Client: Which surface of the target, the bacterial nucleoid-associated protein Cphy_0047, does this minibinder cover?

Consultant: A glycine-rich loop, the strands beside it, and neighbouring helices that mix hydrophobic and acidic side chains. Every structure and binding outcome here is computed, not measured.

Client: The target sequence is: MAKRGGFPGGNMPGNMNNLMKQAQRMQKQMEDKTKEMEEKQWEATAGGGAVTVTVSGKKEVVSVKLSKEVVDPDDIEMLEDLIVAATNEALRKMEEESASAMNSIAGGLGNFGGLGGLF

The starting binder is: SEKKEIDMRFVGRLIEKAEKAAKEDPAVAGALEEFLAVYDIYLRNPRLKEAVRRIFKEMKRTHERNLHRFKSEKHRKLVGLLIRAGIELTGQ

Call the best design so far the template. In the first trial, would you expect the binder swaps R9Y, L81Y, A85Q and E88I to help it engage the target?

Consultant: No, they should hinder it greatly, and no reliable pose emerges. In the template, Arg9 forms a salt bridge with target Asp81, and Glu88 hydrogen-bonds to target Thr45 and the backbone of Gly47 and Gly48. Tyrosine lacks the charge and isoleucine the polar atoms, though any of the four swaps could be responsible.

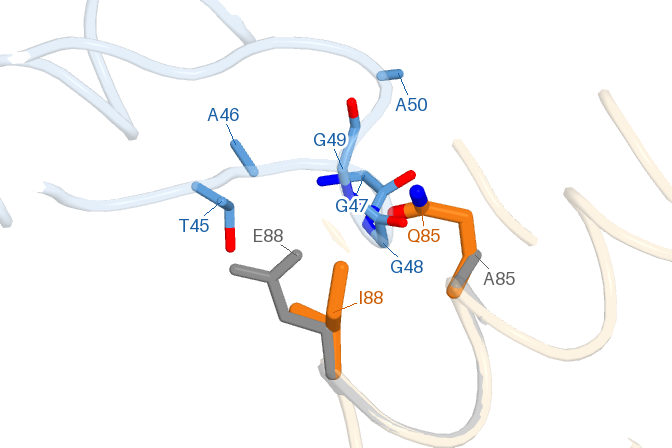
E88I and A85Q on the template's pose near target Thr45 to Ala50, with old side chains gray, new ones orange and target residues blue. Dashes in these pictures mark polar contacts in a single prediction; only those that persist from model to model count as bonds in the text.

Client: Can the K57E, G86S variant out-bind the template?

Consultant: No, it is predicted to roughly tie. Neither position holds a steady target contact, before or after. Binder Ala85 settles against target Gly47 while binder Glu88 loses its hydrogen bond there. The template stays.

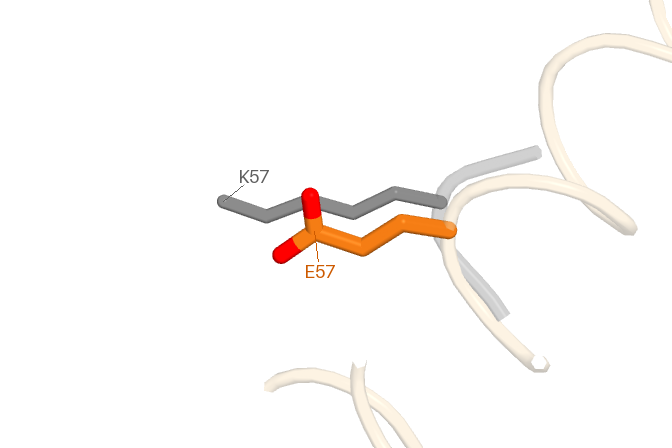
K57E, with no target residue close enough to draw.

Client: How would you classify L81E with E88R for affinity: enhancing, neutral or detrimental?

Consultant: Detrimental, by prediction, with no dependable pose. Binder Leu81 rests on target Ala50 and Glu69, so a glutamate would put like charges together. Arginine at 88 cannot accept hydrogen bonds as glutamate does. Either could hurt.

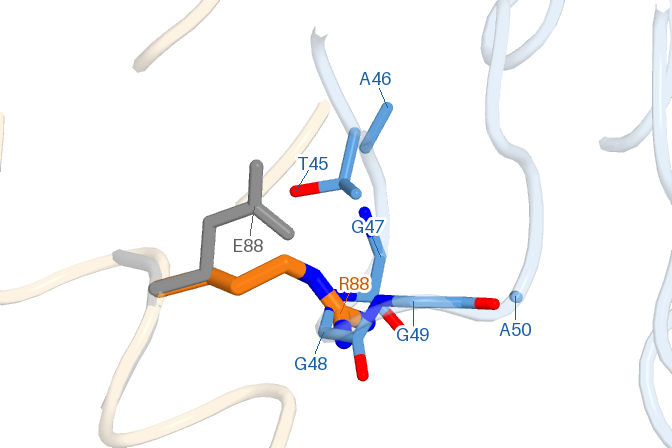
E88R on the template's pose, near target Thr45 to Ala50.

Client: Do K3F, K17R, L81K and R84S weaken or strengthen the association?

Consultant: They weaken it sharply in the model, leaving the pose uncertain. Binder Lys3 hydrogen-bonds to the backbone of target Thr45, and binder Arg84 to that of target Gly48. Phenylalanine has no side-chain donor and serine probably lacks the reach, while lysine at 81 puts charge against target Ala50. The separate effects are unknown.

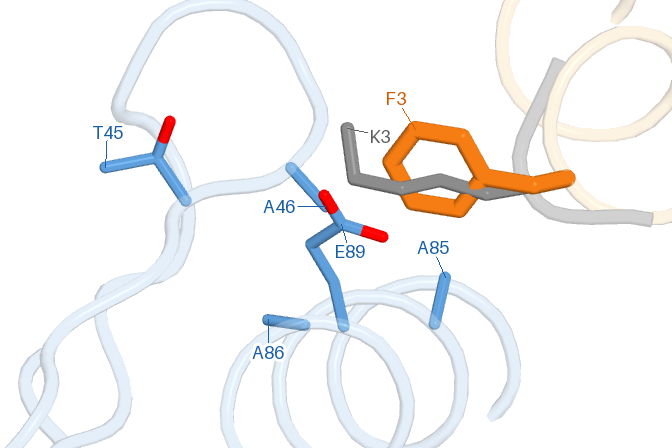
K3F on the template's pose, near target Thr45, Ala46, Ala85 and Glu89.

Client: Is the version with L36K, E50A and K77A a better binder than the template?

Consultant: Yes, it is predicted to be better, and becomes the template. Binder positions 36 and 50 make no lasting target contact, and Ala77 lies against target Glu69 as Lys77 does. The charge at 77 seems dispensable, but the contacts don't explain the gain.

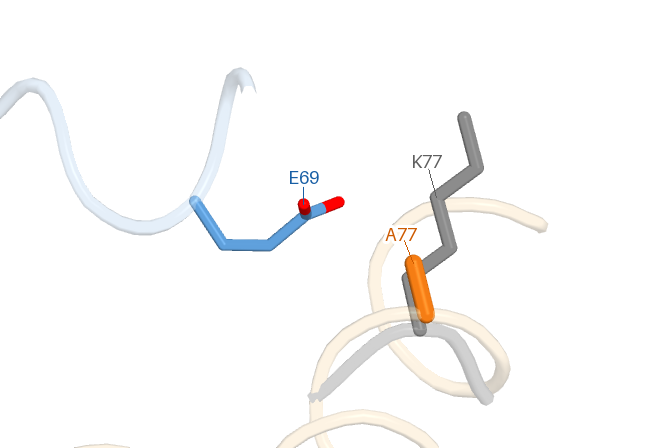
K77A beside target Glu69.

Client: True or false: the R9N, A85L variant would outperform the template.

Consultant: False, it is expected to fall far behind, with no trustworthy pose. Asparagine cannot reproduce binder Arg9's salt bridge to target Asp81 and offers less to lay against target Met78. Binder Ala85 only grazes target Gly47 and Gly48, yet leucine may be too large for that gap.

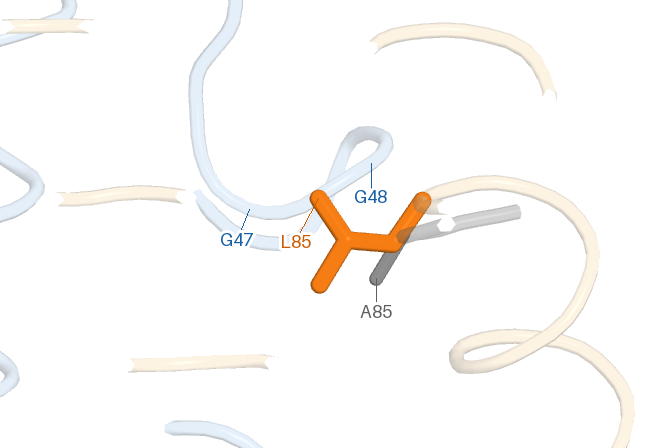
A85L beside target Gly47 and Gly48.

Client: Would you expect F10Y, A85S and E88D to help engagement?

Consultant: No, they should hinder it. Binder Tyr10 keeps Phe10's contacts with target Gly47, Ala50, Val70, Met78 and Leu82. Binder Ser85 gains a hydrogen bond to the target's Gly47 backbone, and binder Leu81 now touches target Gly48. But Asp88 loses all of Glu88's hydrogen bonds, merely resting on that glycine, and binder Arg84 loses its bond there too. I infer that aspartate is too short, though burying tyrosine's hydroxyl could also cost something.

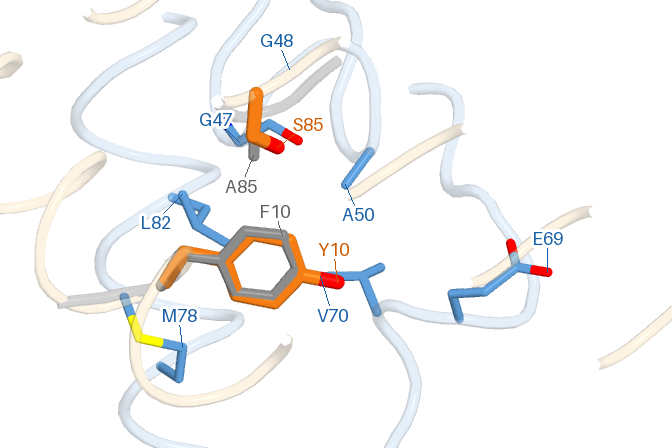
F10Y and A85S among target Gly47, Gly48, Ala50, Val70, Met78 and Leu82.

Client: Can K3L, I6L and R84F together beat the template?

Consultant: No, they fall far short in the prediction, and the binder's placement is unclear. Its side chains at 3 and 84 can no longer donate hydrogen bonds to the target backbone. Binder Ile6 fits against target Asp81, Leu82 and Ala85, where leucine's different branching may also matter.

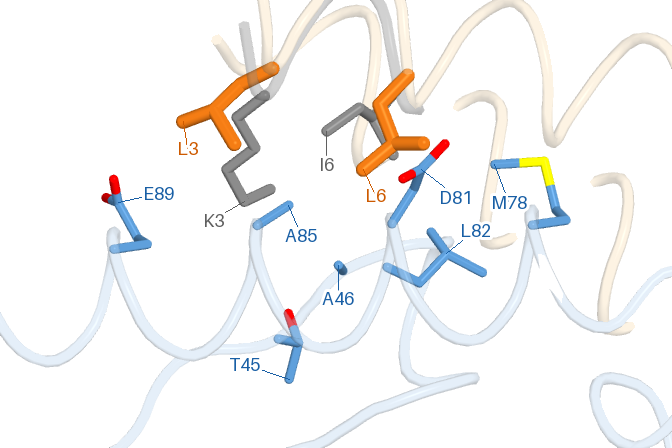
K3L and I6L on the template's pose, near target Thr45, Asp81, Leu82, Ala85 and Glu89.

Client: Are F10V, A77H and L81I enhancing, neutral or detrimental?

Consultant: Strongly detrimental to computed affinity, with no convincing pose. Binder Phe10 spans the target's hydrophobic patch from Ala50 to Leu82, which valine probably cannot fill. The other swaps reshape the binder surface facing target Glu69 and may contribute.

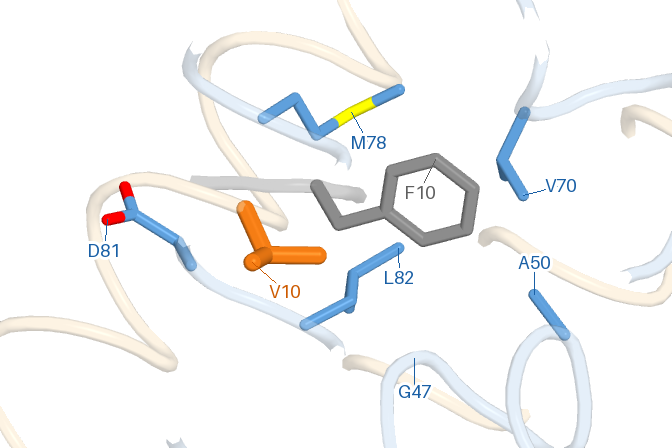
F10V near target Gly47, Ala50, Val70, Met78 and Leu82.

Client: Do K17L, V38L and L81F strengthen or weaken the association?

Consultant: The prediction is a much weaker association, without a settled pose. Leucine at 17 gives up the lysine's salt bridge to target Asp72, and a rigid ring at 81 may fit poorly against target Ala50 and Glu69. Binder Val38 lies outside the interface, so any effect there would probably be indirect.

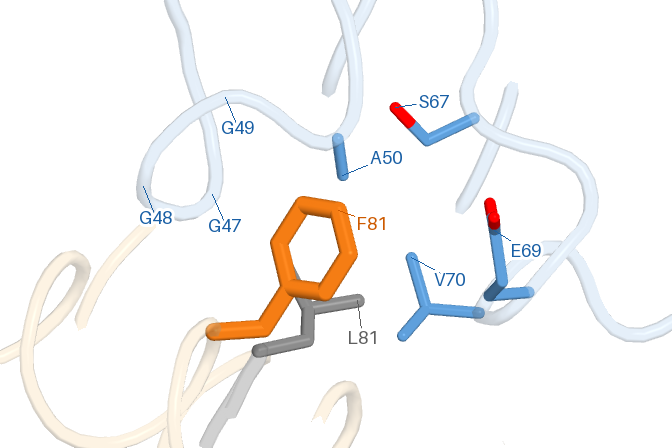
L81F near target Gly48, Ala50, Ser67 and Glu69.

Client: Does the version with L48N and L78I bind better than the template?

Consultant: Yes, it is modelled as the better binder, so both swaps carry forward. Binder Ile78 just brushes target Glu69, which Leu78 does not steadily reach. Asn48, in a binder loop, stays off the target, and asparagine often suits loops. So faint a new contact hardly explains the gain.

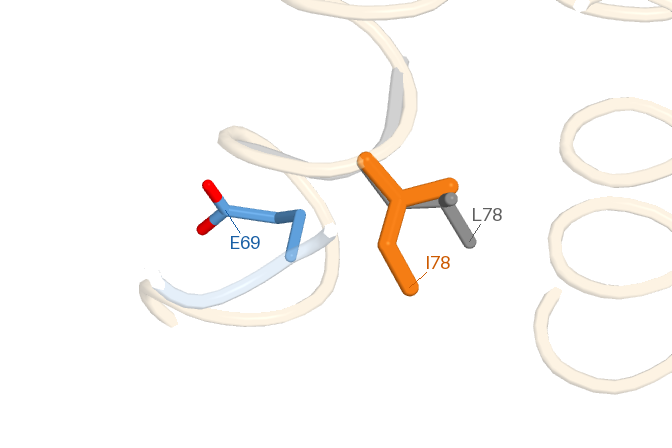
L78I beside target Glu69.

Client: True or false: R13P, A77V, I78L and A85Y would outperform the template.

Consultant: False, they are predicted to do far worse, with no credible pose. Binder Arg13 pairs with target Asp75 and leans on Met78; proline removes that charge and tends to break helices. Tyrosine at 85 may crowd the target's glycine loop, and the other two swaps alter the edge facing target Glu69.

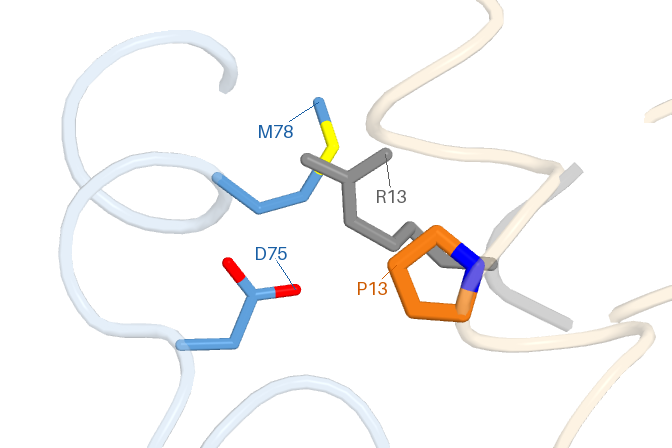
R13P on the template's pose, near target Asp75 and Met78.

Client: Would you expect K17R, A21L, A31V and H63F to help?

Consultant: Yes, they should help, and this becomes the template. Binder Arg17 trades lysine's salt bridge with target Asp72 for a hydrogen bond to the backbone of target Glu69, and binder Ile78 now sits properly against that glutamate. The other three swaps make no steady target contact, but might firm up the binder's helical bundle. No swap can take sole credit.

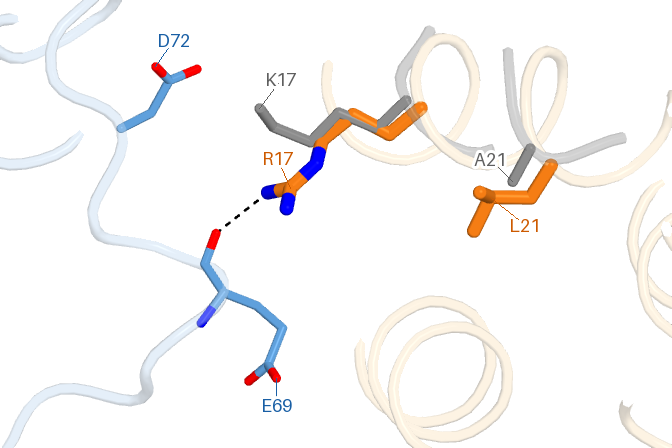
K17R and A21L with target Glu69 and Asp72.

Client: Can the I6E, F10H, L81Y variant out-bind the template?

Consultant: No, its expected binding is far poorer and its pose unresolved. Three hydrophobic binder contacts become more polar at once. Glu6 would face target Leu82 and the like-charged Asp81, His10 the nonpolar patch around target Val70, and Tyr81 would need extra room by target Ala50.

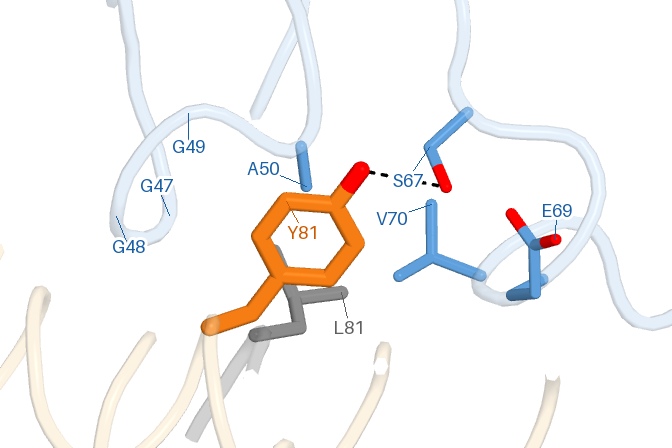
L81Y near target Gly48, Ala50, Ser67 and Glu69.

Client: How do L81A, R84Q and A85N classify: enhancing, neutral or detrimental?

Consultant: Heavily detrimental in the prediction, which cannot place the binder with confidence. Alanine offers less than binder Leu81 against target Ala50 and Glu69, glutamine may miss binder Arg84's bond to target Gly48, and asparagine adds bulk beside the same loop.

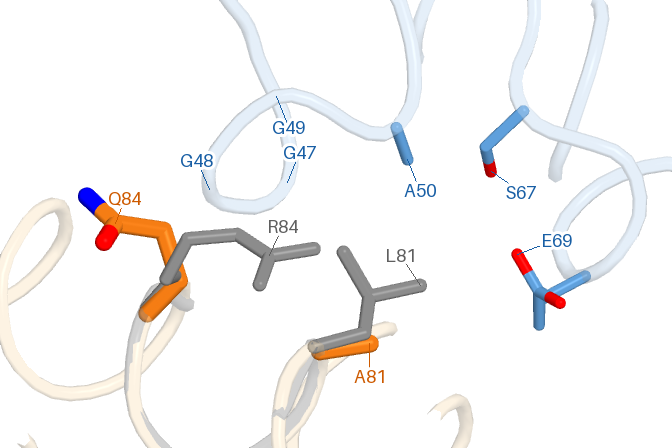
L81A and R84Q on the template's pose, near target Gly48, Ala50 and Glu69.

Client: Do K3I, R9Y, R13F and E88R weaken or strengthen the association?

Consultant: They are computed to weaken it severely, and no clear pose remains. The binder gives up the charges that pair with target Asp81 and Asp75, along with the lysine and glutamate that hydrogen-bond to target Thr45. Added hydrophobic surface apparently does not compensate.

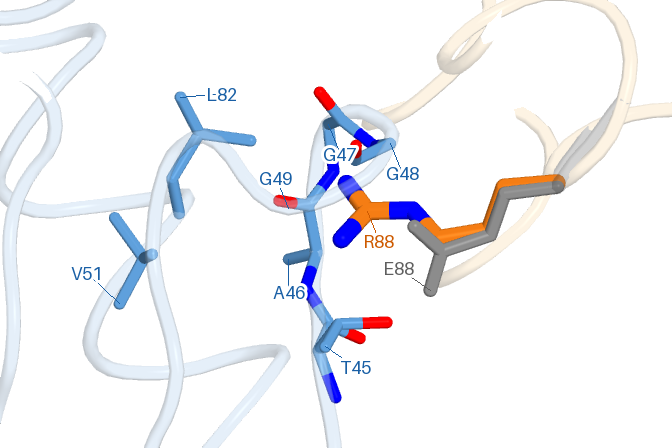
E88R on the template's pose, near target Thr45 to Gly49.

Client: Is the K3E, R13Q version a better binder than the template?

Consultant: No, it is predicted to be much poorer, with a doubtful pose. Glutamate at 3 cannot donate lysine's hydrogen bond to target Thr45 and would sit near target Glu89. Glutamine at 13 cannot form the salt bridge to target Asp75. Losing positive charge plausibly suits this acidic surface badly.

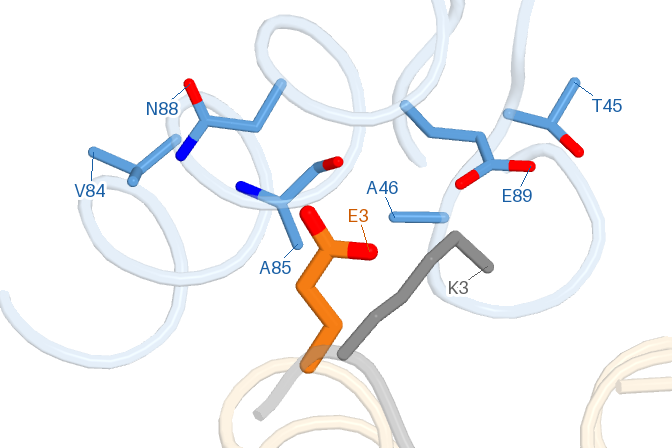
K3E on the template's pose, near target Thr45, Ala46, Ala85 and Glu89.

Client: Which design is best overall?

Consultant: The one carrying L36K, E50A, K77A, L48N, L78I, K17R, A21L, A31V and H63F. Its predicted binding is far better than the starting design's, and its interface is confidently modelled.

Its sequence is: SEKKEIDMRFVGRLIERAEKLAKEDPAVAGVLEEFKAVYDIYLRNPRNKAAVRRIFKEMKRTFERNLHRFKSEKHRAIVGLLIRAGIELTGQ

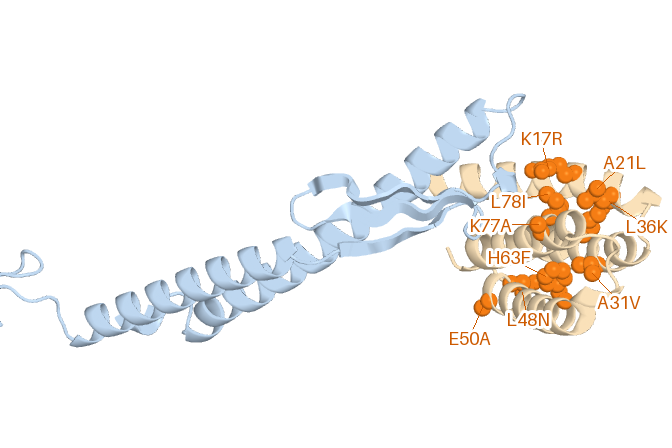
The final complex, with the target pale blue, the binder pale orange and side chains that differ from the start as orange spheres.

Client: So what does this target want from a binder?

Consultant: The predictions favor hydrophobic Ile6, Phe10 and Leu81 on the binder, covering the target's Ala50, Val70, Met78 and Leu82 patch, with Arg9 and Arg13 pairing with target Asp81 and Asp75. They favor long polar binder side chains, Lys3, Arg84 and Glu88, to hydrogen-bond to target Thr45 and the glycine loop, whose backbone has no side chains shielding it. Binder position 85 seems best kept small.

The predicted gains come with changes away from the interface and at its rim, where binder Arg17, Ala77 and Ile78 meet target Glu69. Since swaps always come in groups, each position's role is an inference. On that basis, avoid acids facing the target's carboxylates, bulk against its glycine loop, shortened hydrogen-bonding side chains, and changes to the binder's central hydrophobic residues.